Side-chain substitutions in a minibinder against an amidase

The target is N-acetylmuramoyl-L-alanine amidase, an enzyme that cleaves bacterial cell wall peptidoglycan, and the sequence shown may be one domain of it.

Target sequence: MNIKYITVHASATKPSQKCNAEIMDGWHKSRGWSGLGYHFVILRDGELETGRPLNKQGAHVAGYNKDNVGVCLVGGVDENNKPVDNFTSKQMDALRYLITELAGNYGVKRQDIKGHRDWGAKKACPCFDIQERMRVWDD

Starting minibinder, 67 residues: MKLKASELKGKPMTRKKLEEVIEALKKNPKSSERFIKELKTMKDREAIGNVLAVLLKERYGIELEED

The site on the target comprises a helical stretch from Lys90 to Tyr106 and neighboring strand residues, including Phe40, Gly46, Glu47, Leu48 and Thr50. The binder faces it with helices 2 and 3 and nearby loops. Every structure here is a computed model of the two proteins together, and every binding outcome is a prediction drawn from such models. Each variant is built from and compared with the reference, the best design so far.

1. D44Q+I48H is expected to be a much weaker binder than the starting design. In the binder, loop residue Asp44 lies against the like-charged target Asp93, and Ile48 in helix 3 rests on target Tyr97. The variant has no reliable modeled placement. Glutamine removes a charge clash, but any benefit may be outweighed by its extra length or by putting polar histidine against the aromatic ring.

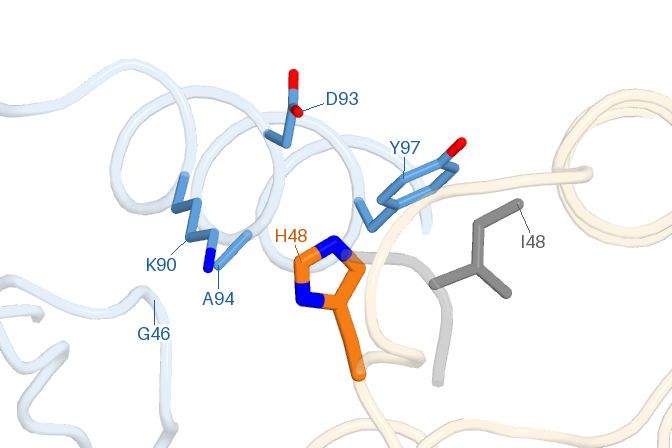
Binder substitution I48H near target Asp93, Ala94 and Tyr97, with the old side chain gray, the new one orange and target residues blue. These views use one predicted model apiece and draw its polar contacts as dashes; the text follows the consensus of the predictions, so the two can differ.

2. With M42I+V54L, computed binding goes down sharply. The binder's Met42, in a loop, touches target Tyr97, while its Val54 in helix 3 meets target Leu48. Both replacements stay hydrophobic, yet the complex becomes uncertain. Shape may be the problem, since isoleucine branches close to the backbone and leucine reaches farther than valine.

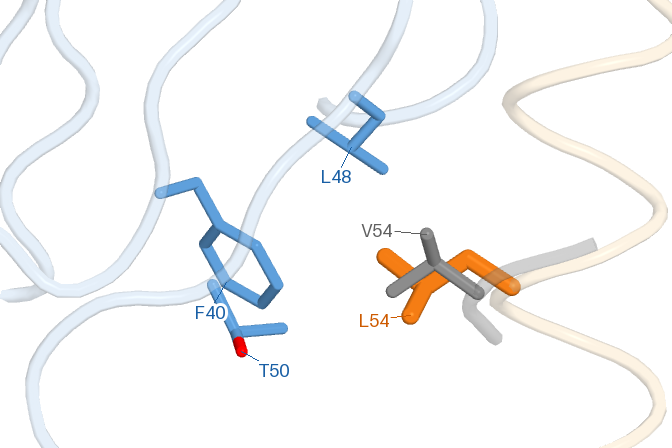
Binder substitution V54L beside target Phe40, Leu48 and Thr50.

3. S32D+L55F is predicted to be strongly deleterious. Binder Ser32 sits in a loop against target Gly104, and binder Leu55 in helix 3 fits among target Phe40, Leu98 and Glu101. No dependable arrangement emerges for the variant. A phenyl ring could crowd the space that leucine fills, and aspartate brings a negative charge that may go unpaired.

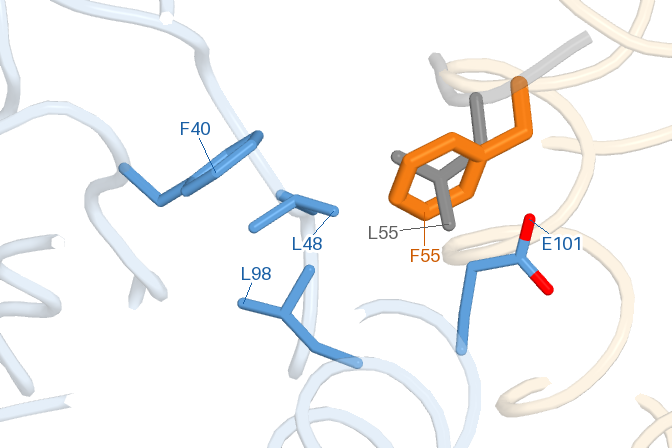
Binder substitution L55F among target Phe40, Leu48, Leu98 and Glu101.

4. Predicted affinity increases with E38A+D44N. In helix 2, the binder gives up the salt bridge from Glu38 to target Arg96, and Ala38 only grazes target Tyr97 and Thr100. Binder Asn44 keeps the shape of aspartate but donates a hydrogen bond to target Asp93. Turning repulsion into a hydrogen bond is a plausible source of the gain, although the alanine may contribute. Both substitutions enter the reference.

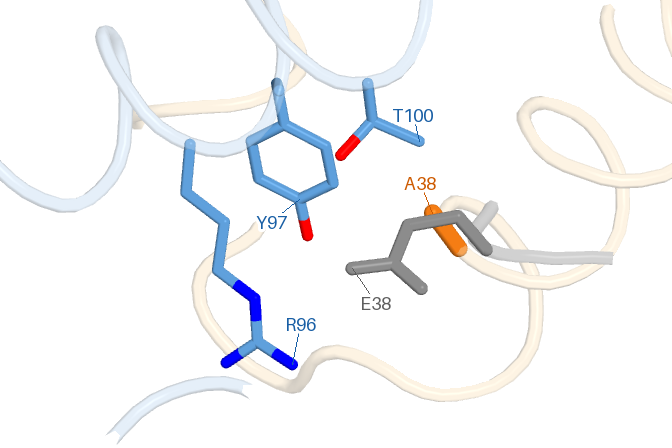
Binder substitution E38A near target Arg96, Tyr97 and Thr100.

5. N44M+R59K brings a large decrease in predicted affinity. Methionine cannot replace the hydrogen bond from binder Asn44 to target Asp93. Binder Arg59, in helix 3, forms a salt bridge with target Glu101, hydrogen bonds to Asn105 and lies against Tyr106. Lysine keeps the charge but lacks the broad guanidinium group that can serve several partners. Either loss could explain why the variant cannot be placed with confidence.

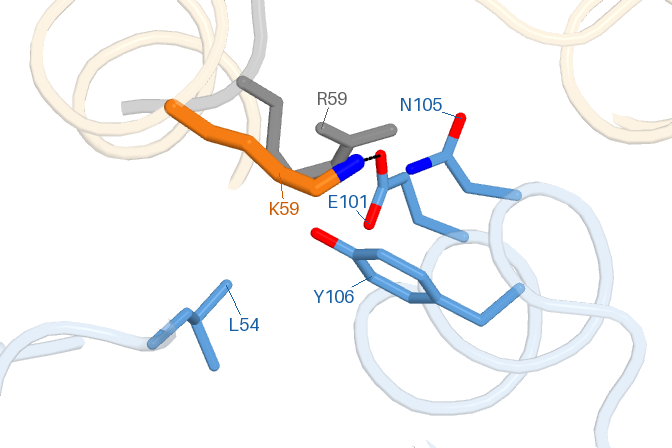
Binder substitution R59K near target Glu101, Asn105 and Tyr106.

6. N50H+E58L, both in helix 3, is predicted to be beneficial. Binder His50 still covers target Gly46 and Glu47, though without the hydrogen bond that asparagine makes to the Gly46 backbone. Binder Leu58 contacts target Phe40, whereas glutamate lies on Thr50, so the hydrophobic patch is probably extended. Elsewhere, binder Ser32 gains hydrogen bonding to target Asn105, and binder Phe35 loses contact with target Tyr97. This variant becomes the reference.

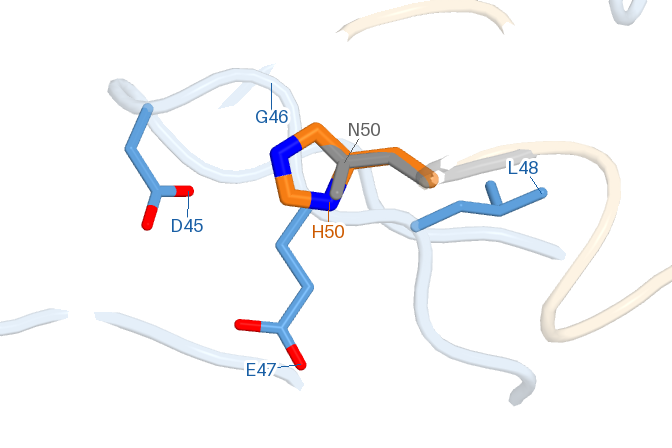
Binder substitution N50H beside target Asp45, Gly46, Glu47 and Leu48.

7. Computed binding goes down steeply for K30S+V51M. The binder's loop residue Lys30 only brushes target Asn105, but its Val51 in helix 3 nestles among target Leu48, Ala94 and Tyr97. The model leaves the variant's position unresolved. A long methionine in a space suited to valine is the likelier cause, though the serine is not tested separately.

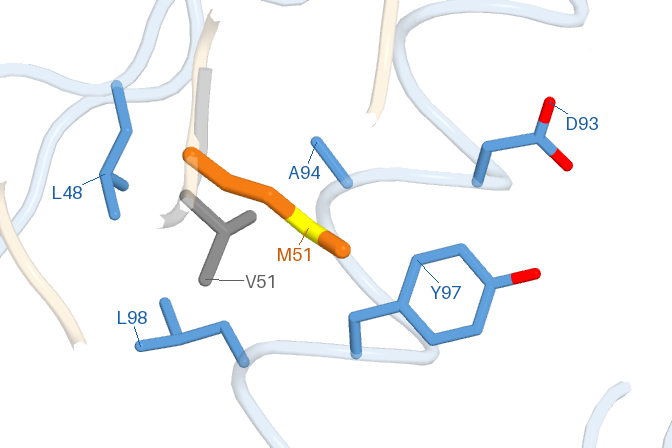
Binder substitution V51M among target Leu48, Ala94, Tyr97 and Leu98.

8. E46R+H50N is expected to be a weaker binder. Glu46, in the binder's helix 3, forms a salt bridge with target Lys90, whereas the like-charged arginine finds no lasting partner. Binder Asn50 recovers its hydrogen bond to the target's Gly46 backbone, which appears insufficient to compensate. The binder also loses a hydrogen bond from Ser32 to target Asn105 and the contact of Ala47 with target Tyr97.

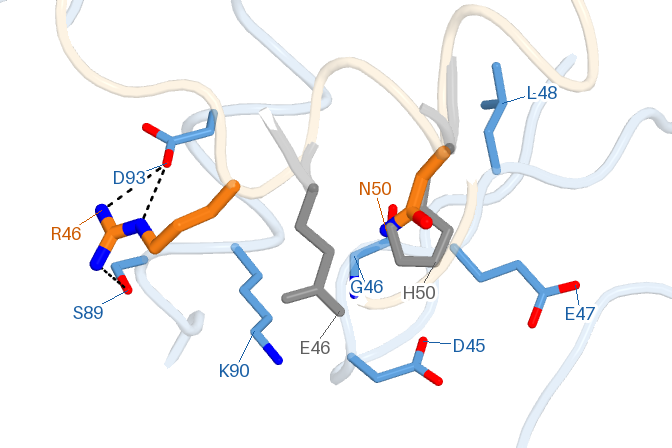
Binder substitutions E46R and H50N near target Gly46, Glu47, Lys90 and Asp93.

9. For S32Y+V54F, predicted affinity decreases greatly. Binder Ser32 lies against target Gly104 and hydrogen bonds to Asn105, and binder Val54 rests on target Leu48. With aromatic rings at both positions, no convincing complex is obtained. Either ring may be too bulky, and crowding at position 54 would also fit variant 2.

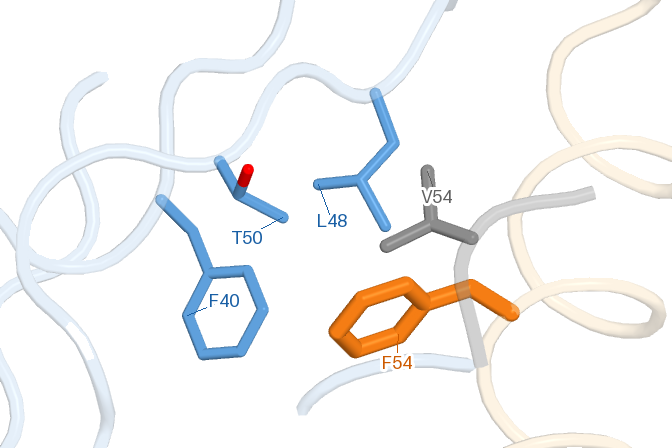
Binder substitution V54F beside target Phe40, Leu48 and Thr50.

10. M42L+I48L is predicted to be deleterious. Both new binder leucines still touch target Tyr97, but Leu42 lacks methionine's contact with target Arg96, and binder Ser32 loses its hydrogen bonds to target Asn105. The surface around the tyrosine seems sensitive to side-chain shape even when hydrophobic character is preserved.

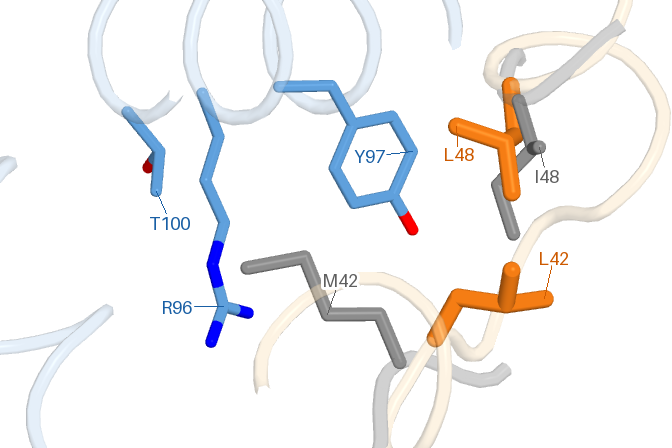
Binder substitutions M42L and I48L near target Arg96, Tyr97 and Thr100.

11. A large drop in computed binding follows E46L+I48K. Leucine cannot make the salt bridge from binder Glu46 to target Lys90, and lysine puts a charge where binder Ile48 covers target Tyr97. The variant lacks a trustworthy modeled position. Each substitution plausibly mismatches its surroundings, one by removing a paired charge and the other by adding charge to a nonpolar contact.

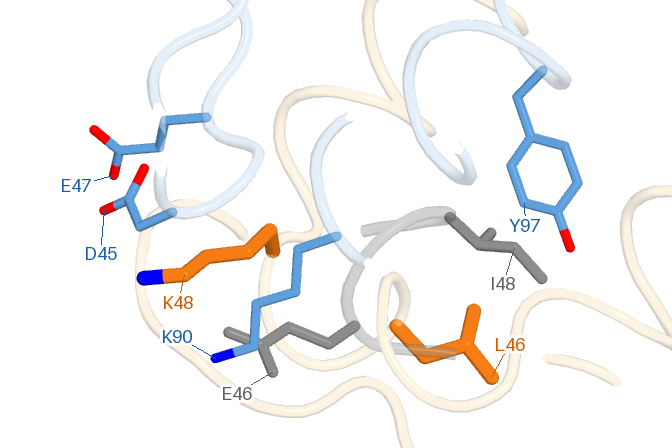
Binder substitutions E46L and I48K near target Glu47, Lys90 and Tyr97.

12. N44D+V54L is expected to bind far more weakly. Aspartate would restore a negative charge where binder Asn44 hydrogen bonds to target Asp93, and leucine lengthens the binder side chain facing target Leu48. The docking is again uncertain. Both variants containing V54L fare badly, which casts suspicion on it, but each carries another plausible cause.

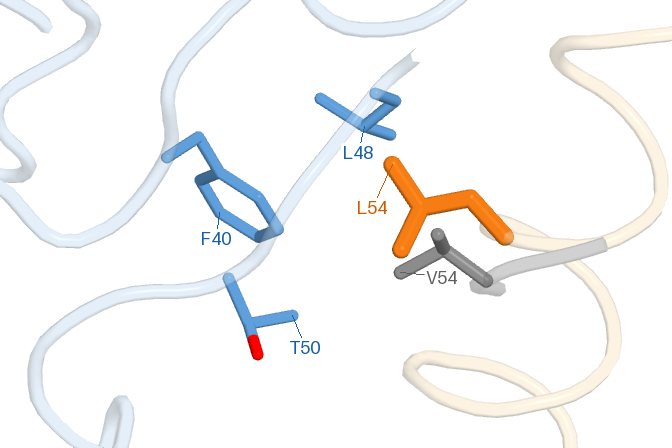
Binder substitution V54L near target Phe40, Leu48 and Thr50, with the variant laid onto the earlier design's pose.

13. Computed binding goes down with R34A+L58E. In helix 2, binder Arg34 lies along target Thr100, which alanine scarcely reaches. Binder Glu58 returns to target Thr50, giving up leucine's contact with Phe40. The binder's Phe35, Ala38 and Leu39 all gain contact with target Tyr97, but this apparently does not offset the packing lost at the substituted positions.

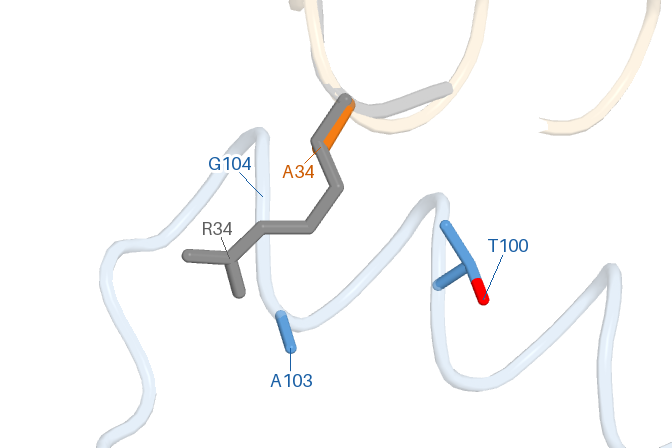
Binder substitution R34A near target Thr100, Ala103 and Gly104.

14. F35I+N44F is predicted to be highly deleterious. Binder Phe35 in helix 2 lies against target Glu101, and isoleucine offers a smaller, branched surface there. At binder position 44, phenylalanine replaces the hydrogen bond donor for target Asp93 with a nonpolar ring. The model settles on no clear complex. As in variant 5, a hydrophobic residue beside that carboxylate may be a poor match.

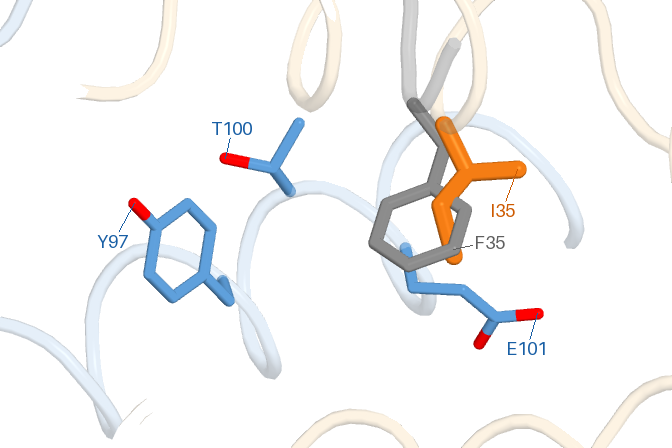
Binder substitution F35I near target Tyr97, Thr100 and Glu101, with the variant laid onto the earlier design's pose.

15. Predicted affinity decreases sharply with E46K+R59E. In the reference, binder Glu46 pairs with target Lys90, while binder Arg59 pairs with target Glu101 and hydrogen bonds to Tyr106. The variant reverses both charges and has no credible placement. The simplest inference is that two attractions have become repulsions.

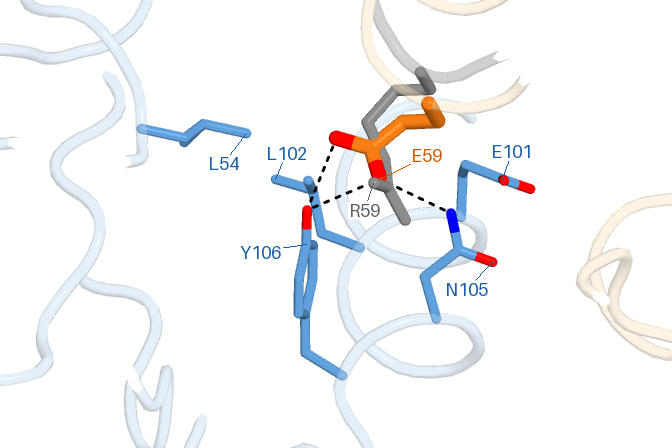
Binder substitution R59E near target Glu101, Asn105 and Tyr106.

16. I48V+Y60W is expected to be a much weaker binder. Binder Val48 still touches target Tyr97. Binder Trp60, in helix 3, stays against target Glu101 but lacks the hydrogen bonds that tyrosine makes to Glu101 and Asn105. The binder's Ser32 also loses its bonds to target Asn105, and its Met42 leaves target Arg96. In exchange, binder Phe35 and Ala38 reach target Tyr97, and binder Arg59 bonds to target Asn105. Loss of the tyrosine hydroxyl may matter, though the smaller valine could share responsibility.

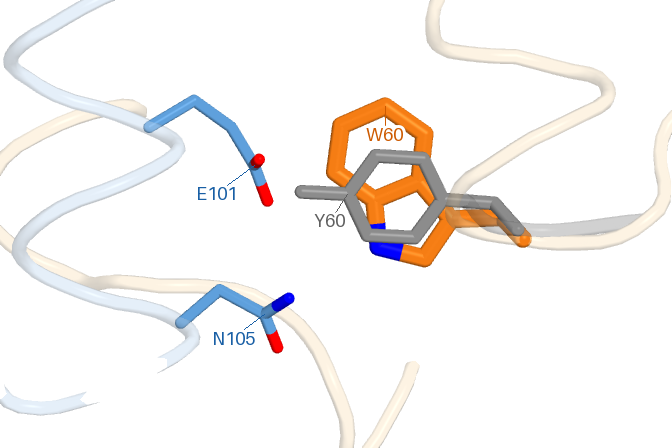
Binder substitution Y60W beside target Glu101 and Asn105.

17. With A5V+S32P, computed binding goes up. Binder position 5, in a loop, has no persistent target contact as either residue. Binder Pro32 lies against target Gly104 and Asn105 without serine's hydrogen bonds, and binder Tyr60 also loses its bond to target Asn105. Meanwhile the binder's Phe35, Ala38 and Leu39 come onto target Tyr97. Proline may stiffen the loop and help seat helix 2, but similar tyrosine contacts appear in variants 13 and 16, so they alone do not explain the gain. Both substitutions are carried into the reference.

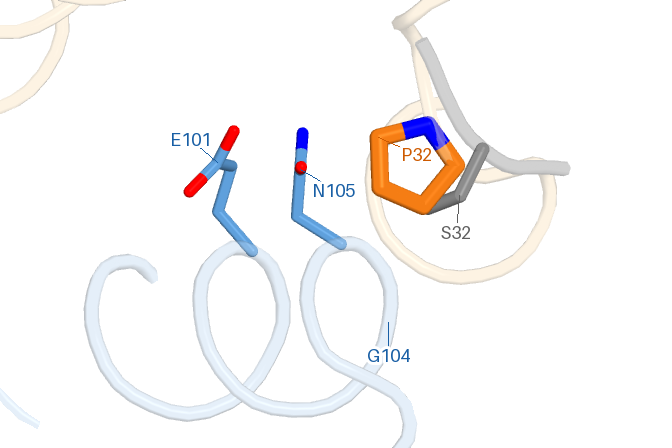
Binder substitution S32P near target Glu101, Gly104 and Asn105.

18. N44D+L58E causes a large fall in predicted affinity. It removes the binder's hydrogen bond donor facing target Asp93 and its leucine against target Phe40, leaving the orientation of the binder in doubt. Both acids are present in the starting design, so neither rules out a modeled complex. Together with variants 12 and 13, however, the result suggests that neutral residues suit these positions better.

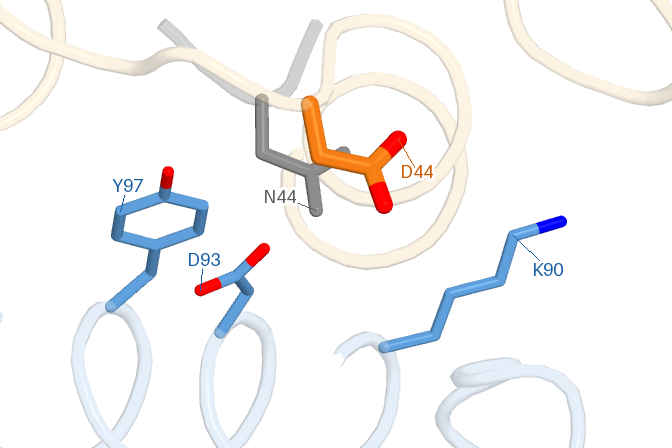
Binder substitution N44D near target Lys90, Asp93 and Tyr97.

The best design overall is variant 17, which carries A5V+S32P+E38A+D44N+N50H+E58L. Its interface is modeled with confidence, and it is expected to be a much stronger binder than the starting design.

Final sequence: MKLKVSELKGKPMTRKKLEEVIEALKKNPKSPERFIKALKTMKNREAIGHVLAVLLKLRYGIELEED

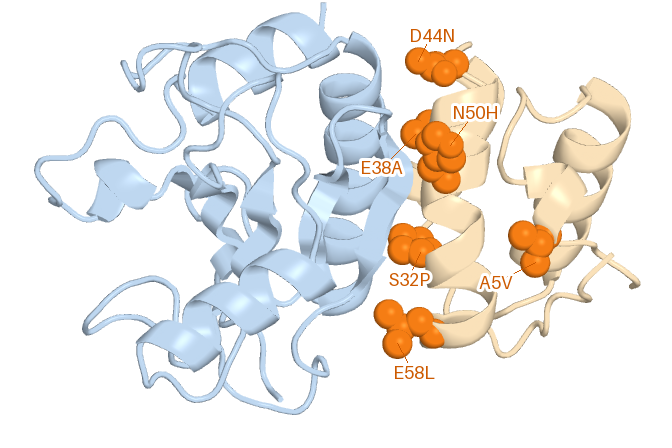
The whole final complex, with the target pale blue, the binder pale orange and side chains that differ from the start shown as orange spheres.

Because every variant changes two positions, the preferences of individual residues remain inferences. The predictions favor a closely fitted hydrophobic center. Target Tyr97 is surrounded by the binder's Phe35, Ala38, Leu39, Met42, Ala47, Ile48 and Val51. Alongside it, binder Val51 and Val54 meet target Leu48, binder Leu55 meets target Leu98, and binder Leu58 reaches target Phe40.

Around this center, the predictions favor matched polar groups. The binder needs a short neutral donor, Asn44, for target Asp93, an acid at position 46 for target Lys90, and Arg59 and Tyr60 for target Glu101. In the final model, binder His50 hydrogen bonds to the backbone of target Gly46 and Glu47, and binder Lys9 pairs with the Glu47 side chain. At the other edge, the binder's compact Pro32 and long Arg34 cover the end of the target helix around Gly104.

The predictions argue against larger side chains at binder positions 51, 54 and 55, aspartate or tyrosine at 32, and acidic or longer residues at 44. They also disfavor reversing the charges at 46 and 59. Even conservative replacements of binder Met42, Ile48, Arg59 and Tyr60 occur only in variants with lower predicted affinity, suggesting that this site rewards exact shape as well as suitable chemistry.